Researcher: The target is a glutaredoxin domain-containing protein.

Target sequence: MQQTVIVYTAPGCPDCAAVKQFLHERGIAFEERDISHPDVAQEAKTRYGVRIAPITVLGDAFFYGTFQDQRPKLDAALQK

Starting nanobody, numbered sequentially: QVQLQESGGGLVQAGGSLRLSCAASGRTEDIYYMGWFRQAPGTEREFVAAIGRRPGTTYYADSVKGRFTISIDKAKNTVYLQMNSLKPEDTAVYYCAAFIVSRDGWLDFYWGQGTQVTVSS

Structure prediction before any mutation:
Amino acid sequence: MQQTVIVYTAPGCPDCAAVKQFLHERGIAFEERDISHPDVAQEAKTRYGVRIAPITVLGDAFFYGTFQDQRPKLDAALQK
Amino acid sequence: QVQLQESGGGLVQAGGSLRLSCAASGRTEDIYYMGWFRQAPGTEREFVAAIGRRPGTTYYADSVKGRFTISIDKAKNTVYLQMNSLKPEDTAVYYCAAFIVSRDGWLDFYWGQGTQVTVSS
Repeated sequence: MQQTVIVYTAPGCPDCAAVKQFLHERGIAFEERDISHPDVAQEAKTRYGVRIAPITVLGDAFFYGTFQDQRPKLDAALQK
Repeated sequence: QVQLQESGGGLVQAGGSLRLSCAASGRTEDIYYMGWFRQAPGTEREFVAAIGRRPGTTYYADSVKGRFTISIDKAKNTVYLQMNSLKPEDTAVYYCAAFIVSRDGWLDFYWGQGTQVTVSS
């Protein structure tokens, strides 16, 4: 079973676009979930304790904040 | 508790330019990013361009890349959309949007009233 990759996004979110581009460049498929929908925002809060975008989920790990905040953590997680 | 006021819309011939402005007031320190969406009659509102407050990351819809430029004047809490090489297909009501992170980490959306852009052939 492939590792789950999810990106929680918001409409027009520049940092969300940067995260998605980062994943696309590395050939990593992901499911996108739009937190402008209340059910999705509640899901994000329930699962990860935050309701901001982007949130990047890699299996059991998750990362949030701007792309600048996430990039070094994503680099480290994907290197292994 | 953010108020948005758009200005700069109008009628322009194809190939022309317009500059839209969106001034934010109220609790502007909570703004996460700002942007522009547009809606033509009979269509859904579509994304145009957005800019983050830090580090100022920009994002554009494919249909406007190379023609539109978004920028921000943080001192005035004002976002601008420079629209060049306008096409009749750009005709729409343009809405400024601000995306706010609340104290509980909830992302809220605030919309302006919209400004009409009409591009004649």

Modeller: Every structure and outcome here is a computed prediction, not a measurement.

Researcher: Is the nanobody variant Y32→S/Y59→F/W106→R/F109→Y predicted to be better, worse or tied?

Modeller: Far worse, with no reliable pose, so the starting design remains the incumbent. There, Y32 in CDR1 hydrogen-bonds to the backbone of target A53, and Y59 in CDR2 rests on target G12, P14 and A17. In CDR3, W106 lies against target R51 and F109 against target S36. Serine may be too short for Y32's role, but any of these substitutions could be responsible.

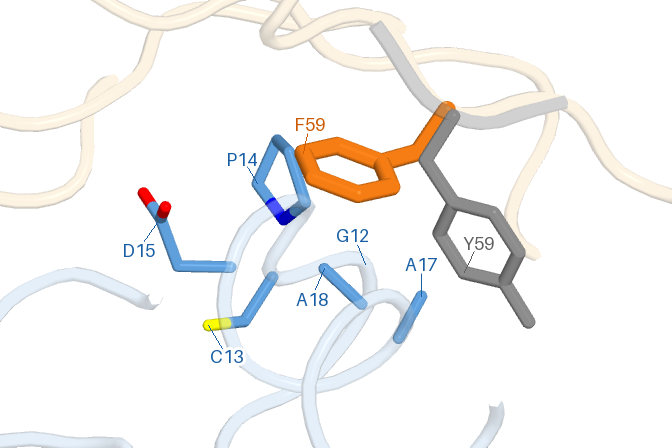
Y59→F overlaid on the incumbent's pose near target G12, P14 and A17, with the old side chain gray, the new orange and target residues blue. Dashes in these pictures mark polar contacts in a single prediction; only those that persist from model to model count as bonds in the text.

Researcher: Is Y33→V/P55→L/T57→Y/F109→N a poorer predicted binder than the incumbent?

Modeller: Yes, far poorer, and its placement is uncertain. The incumbent's Y33, in CDR1, hydrogen-bonds to the backbone of target P11 and covers target G12, C13 and P14. Valine has neither the ring nor the hydroxyl for that. Binder T57 and F109 also touch the target, while P55 only grazes it, so the blame may be shared.

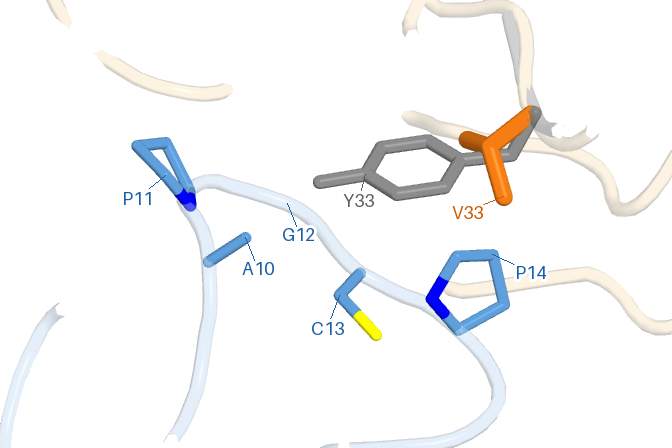
Y33→V overlaid on the incumbent's pose, beside target A10 through P14.

Researcher: Does G52→S/R53→W/D104→G/G105→D affect predicted binding?

Modeller: It seems to: binding improves, making this the incumbent. In CDR3, D105 keeps the glycine's backbone hydrogen bond to target R51 and adds a salt bridge to target K45, which the old D104 only brushed. The acid may be better placed one position along. In CDR2, S52 now packs against target P14, while position 53 still has no stable contact. No single substitution can be credited.

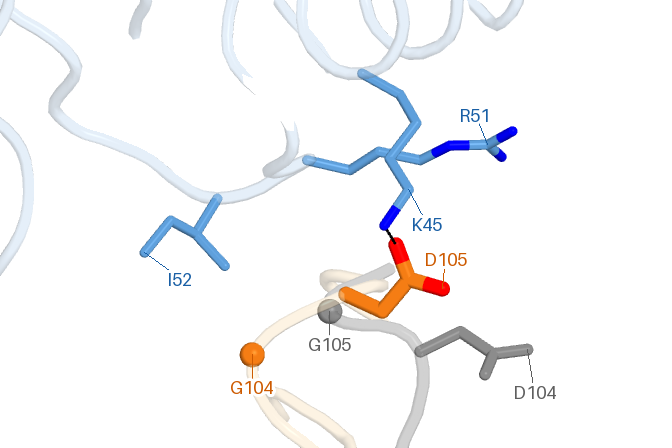
G105→D and D104→G beside target K45, R51 and I52.

Researcher: How does Y32→E/I51→D rank in the predictions?

Modeller: Far worse, without a dependable pose. Binder Y32 loses the ring and hydroxyl that meet target A53. Binder I51 hardly reaches target P14, but this position usually faces a nanobody's core, where a charge could unsettle CDR2.

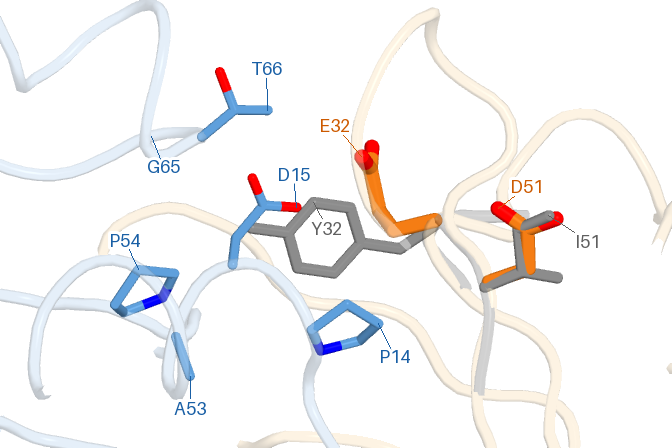
Y32→E and I51→D overlaid on the incumbent's pose, near target P14 and A53.

Researcher: Is Y32→K/R54→K expected to bind less well?

Modeller: Yes, much less well, with no convincing pose. Binder R54 only skims target T66 and D69, and lysine keeps its charge. That makes Y32 the likelier cause: small, acidic and basic replacements all appear in much poorer variants, though never alone.

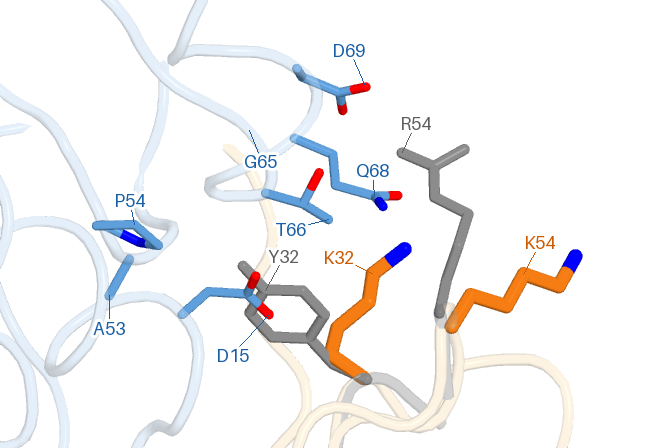
Y32→K and R54→K overlaid on the incumbent's pose, near target A53, T66 and D69.

Researcher: Does Y33→S/T58→Q/Y59→F/F99→H change modelled binding?

Modeller: It appears to weaken it. Binder S33 still touches target P14 but loses tyrosine's hydrogen bond to P11 and its cover of G12 and C13. Binder F59 gives up target G12, and framework F37 leaves target P11. Positions 58 and 99 contribute little before or after. Thinner packing over this target loop probably explains the decline.

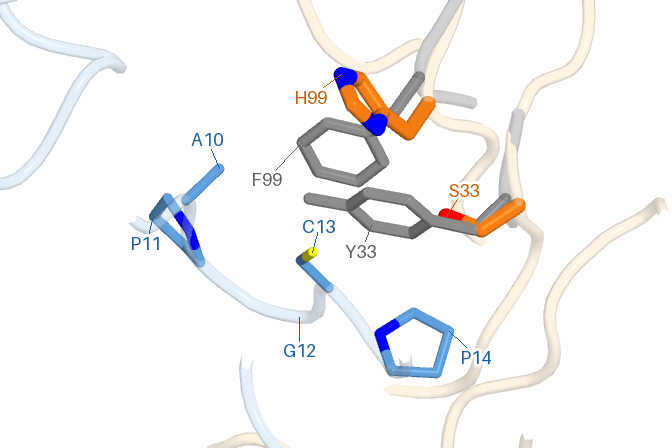
Y33→S and F99→H beside target A10 through P14.

Researcher: Better, worse or tied for Y33→D/I51→P/S52→Y/G104→T?

Modeller: Far worse in the prediction, with no trustworthy pose. Aspartate would put a charge where binder Y33 covers a largely nonpolar loop. Proline could distort the strand entering CDR2, and tyrosine may not fit where binder S52 meets target P14. These effects cannot be separated.

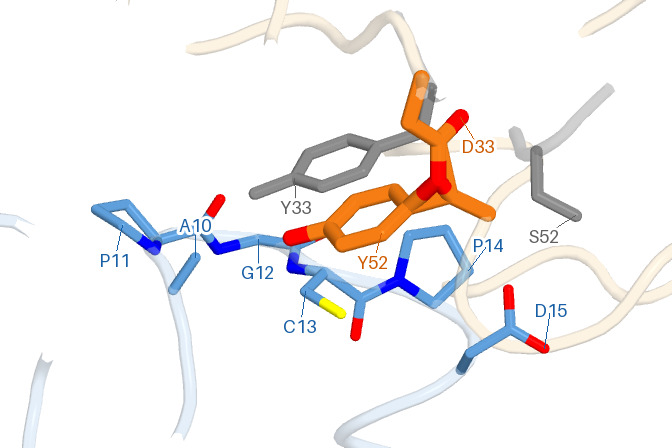
Y33→D and S52→Y overlaid on the incumbent's pose, near target P11, P14 and D15.

Researcher: Is T58→W/Y59→L/W106→N a poorer predicted binder?

Modeller: No, a better one, and it becomes the incumbent. Binder L59 covers target G12, P14 and A17 as tyrosine did, and N106 still lies against target R51, so neither contact seems to need a ring. Position 58 stays marginal. Elsewhere, binder T57 gains packing on target D15, and the G104 backbone hydrogen-bonds to target K45. The gain may come from this subtle resettling.

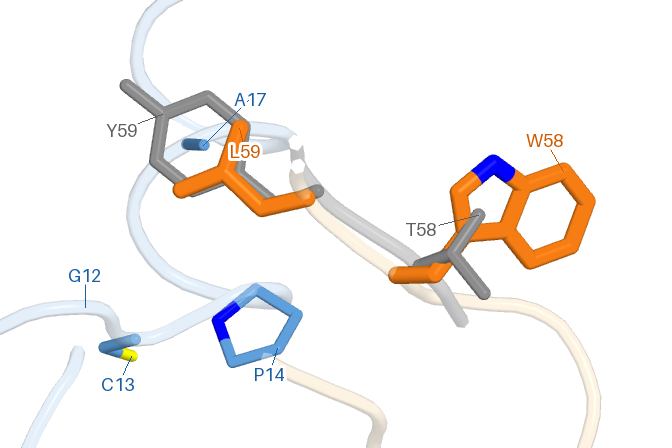
Y59→L and T58→W beside target G12, P14 and A17.

Researcher: Does G104→Y/L107→G make a difference to predicted binding?

Modeller: It seems to improve it, so this is the new incumbent. Binder Y104 keeps the backbone bond to target K45. Binder G107 gives up leucine's packing on target I35 but extends its backbone hydrogen bonding with target R51. Binder F99 now packs on target A10 and I35, perhaps using the vacated space, and S52 hydrogen-bonds to target D15. These gains apparently outweigh losing binder Y32's bond to target A53 and F109's contact with target S36.

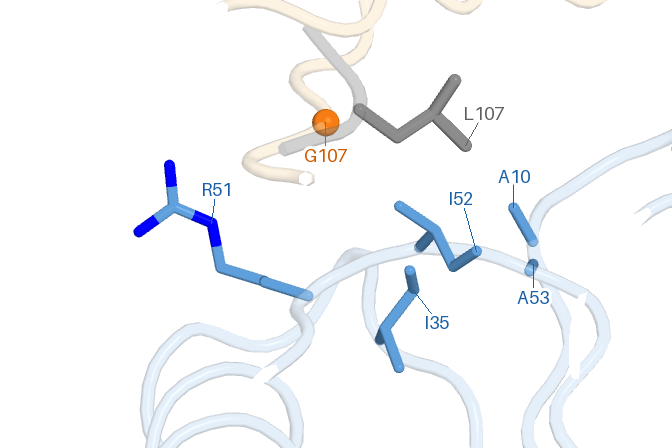
L107→G beside target A10, I35 and R51.

Researcher: Where do the predictions put I100→T/R103→G/G107→L?

Modeller: Below the incumbent. Binder positions 100 and 103 have no lasting target contact either way. Leucine at 107 packs on target I35 and R51 but loses glycine's hydrogen bonds to R51, while binder F99 leaves target I35 and I52. Binder Y104 shifts from target K45 to V50 and R51, and Y32 bonds to target T66's backbone, apparently without compensating.

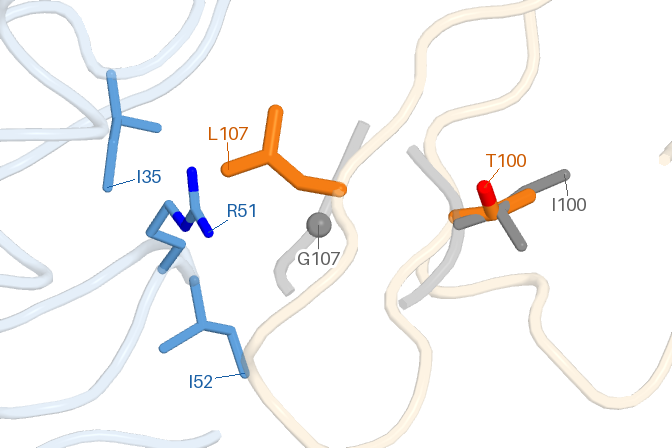
G107→L and I100→T near target I35, R51 and I52.

Researcher: Is I51→Y/L59→I/D108→I predicted to be the poorer binder?

Modeller: Yes, by far, and no pose is secure. Isoleucine cannot replace the salt bridge from binder D108 to target R51. Tyrosine at 51 may also crowd the nanobody's core, and isoleucine at 59 may fit target P14 and A17 differently from leucine.

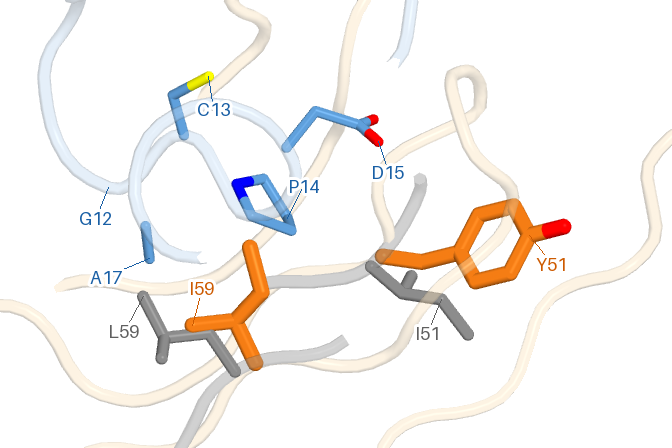
L59→I and I51→Y overlaid on the incumbent's pose, near target P14 and A17.

Researcher: Does T57→Q/F99→Y/G107→L alter computed binding?

Modeller: It seems to weaken it. Binder Q57 keeps threonine's packing but not its hydrogen bond to target D15. Binder Y99 gains a bond to target R51's backbone and loses target A10. Binder L107 again forfeits glycine's bonds to R51, while the Y104 and D105 backbones let go of target K45 and R51. Despite a new bond from binder S102 to R51, the pattern suggests that glycine suits this loop better.

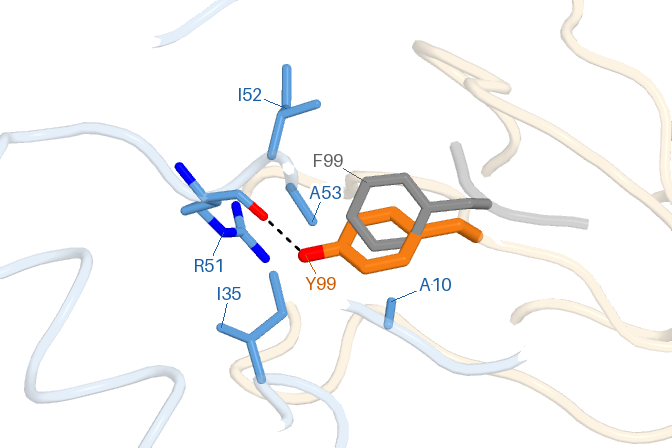
F99→Y beside target A10, I35, R51 and I52.

Researcher: Is R54→N/N106→E modelled as better, worse or tied?

Modeller: Worse. In the incumbent, R54 packs on target T66 and forms a salt bridge with target D69; the shorter, neutral asparagine only grazes T66. Binder E106 gains a salt bridge to target R51 but loses asparagine's hydrogen bond to target K45. The new charge pair apparently does not repay those losses.

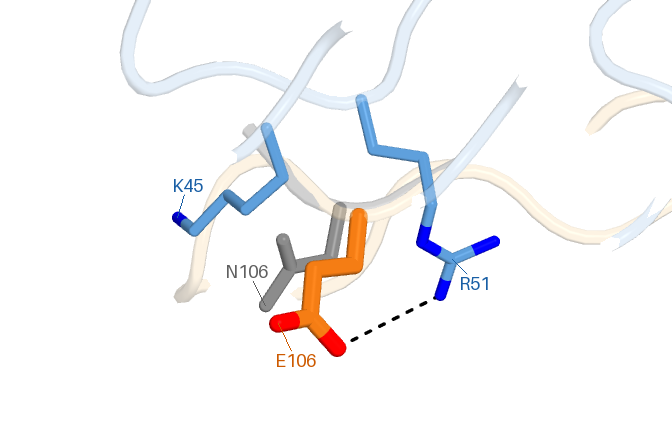
N106→E beside target K45 and R51.

Researcher: Is Y32→R/Y33→N/L59→F/D108→T a weaker predicted binder?

Modeller: Yes, far weaker, with no settled pose. It removes binder Y32's ring from target I52, Y33's ring from the target P11–P14 loop, and D108's charge from target R51, while enlarging L59. Any of these could matter.

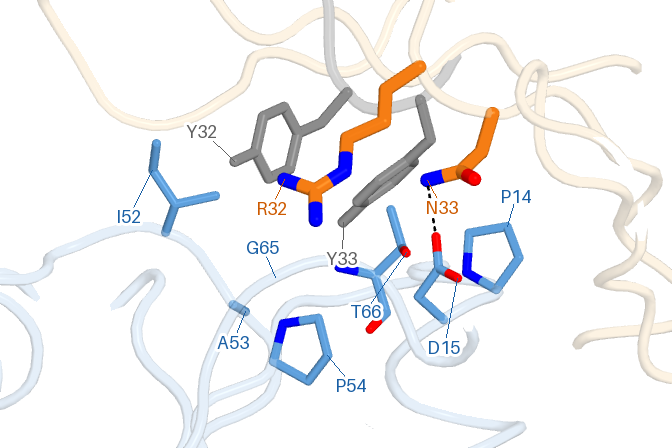
Y33→N and Y32→R near target P14, I52 and A53.

Researcher: Does R54→K/T57→H/Y104→V/D108→E affect binding in the prediction?

Modeller: It seems to weaken it greatly. Binder K54 loses the salt bridge to target D69, and E108 the one to target R51, although both keep their charge, so geometry probably matters too. Binder H57 trades target D15 for A18 and F67. Binder V104 and N106 lose their bonds to target K45, and G107 loses some of its bonding to target R51.

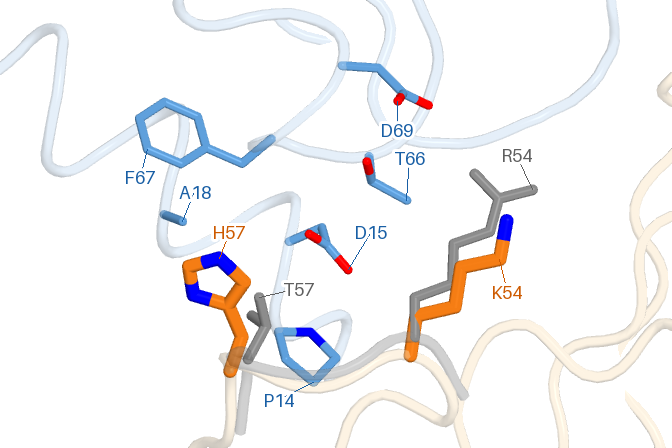
T57→H and R54→K near target P14, D15, T66 and D69.

Researcher: What is the predicted verdict on Y33→L/S52→Y/G107→D?

Modeller: Far worse, with no credible pose. Leucine cannot make binder Y33's hydrogen bond to target P11, tyrosine may be too bulky where S52 bonds to target D15, and aspartate could restrict the backbone where G107 meets target R51. None is isolated.

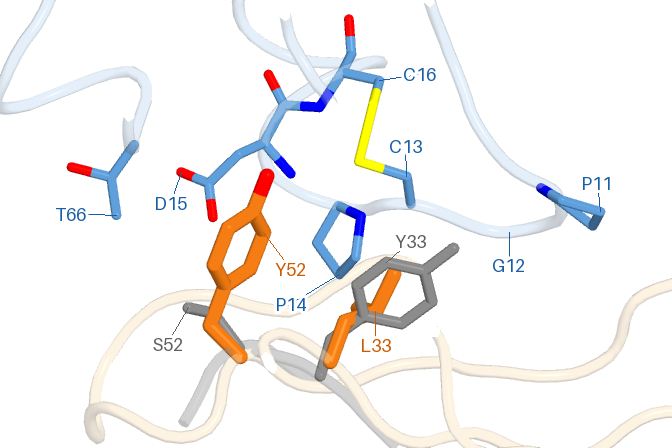
Y33→L and S52→Y overlaid on the incumbent's pose, near target P11, P14 and D15.

Researcher: Which design comes out best?

Modeller: The one carrying G52→S/R53→W/T58→W/Y59→L/D104→Y/G105→D/W106→N/L107→G. It is predicted to bind far better than the start, with moderate confidence in its interface.

Final sequence: QVQLQESGGGLVQAGGSLRLSCAASGRTEDIYYMGWFRQAPGTEREFVAAISWRPGTWLYADSVKGRFTISIDKAKNTVYLQMNSLKPEDTAVYYCAAFIVSRYDNGDFYWGQGTQVTVSS

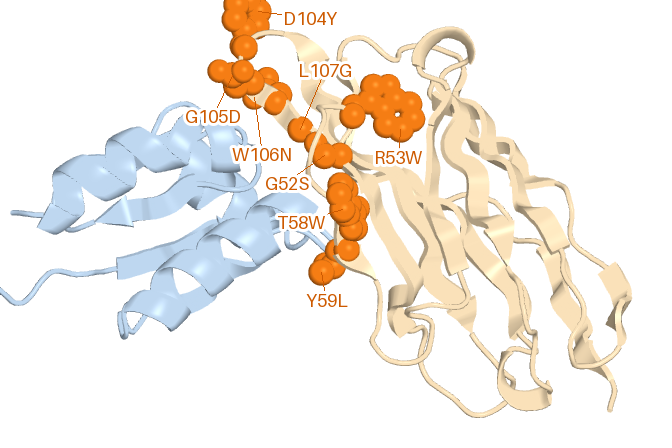
The final complex, with the target pale blue, the binder pale orange and side chains that differ from the start as orange spheres.

Researcher: What does this target want from a binder?

Modeller: The predictions favor nonpolar cover over target P11–P14 and A17, from binder Y33, L59 and framework F37 and F47. They favor aromatics at 32 and 99 against target I52, with F99 also reaching I35. Small hydroxyl side chains at 52 and 57 suit target D15, arginine at 54 suits target D69, and aspartate at 108 suits target R51. Binder residues 104–107 hold target K45 and R51 largely through their backbone, with asparagine favored at 106 and glycine at 107.

They disfavor replacing Y32, Y33 or I51, adding bulk at 52 or 107, and assuming that equal charges are interchangeable. Because substitutions always come in groups, each preference remains an inference.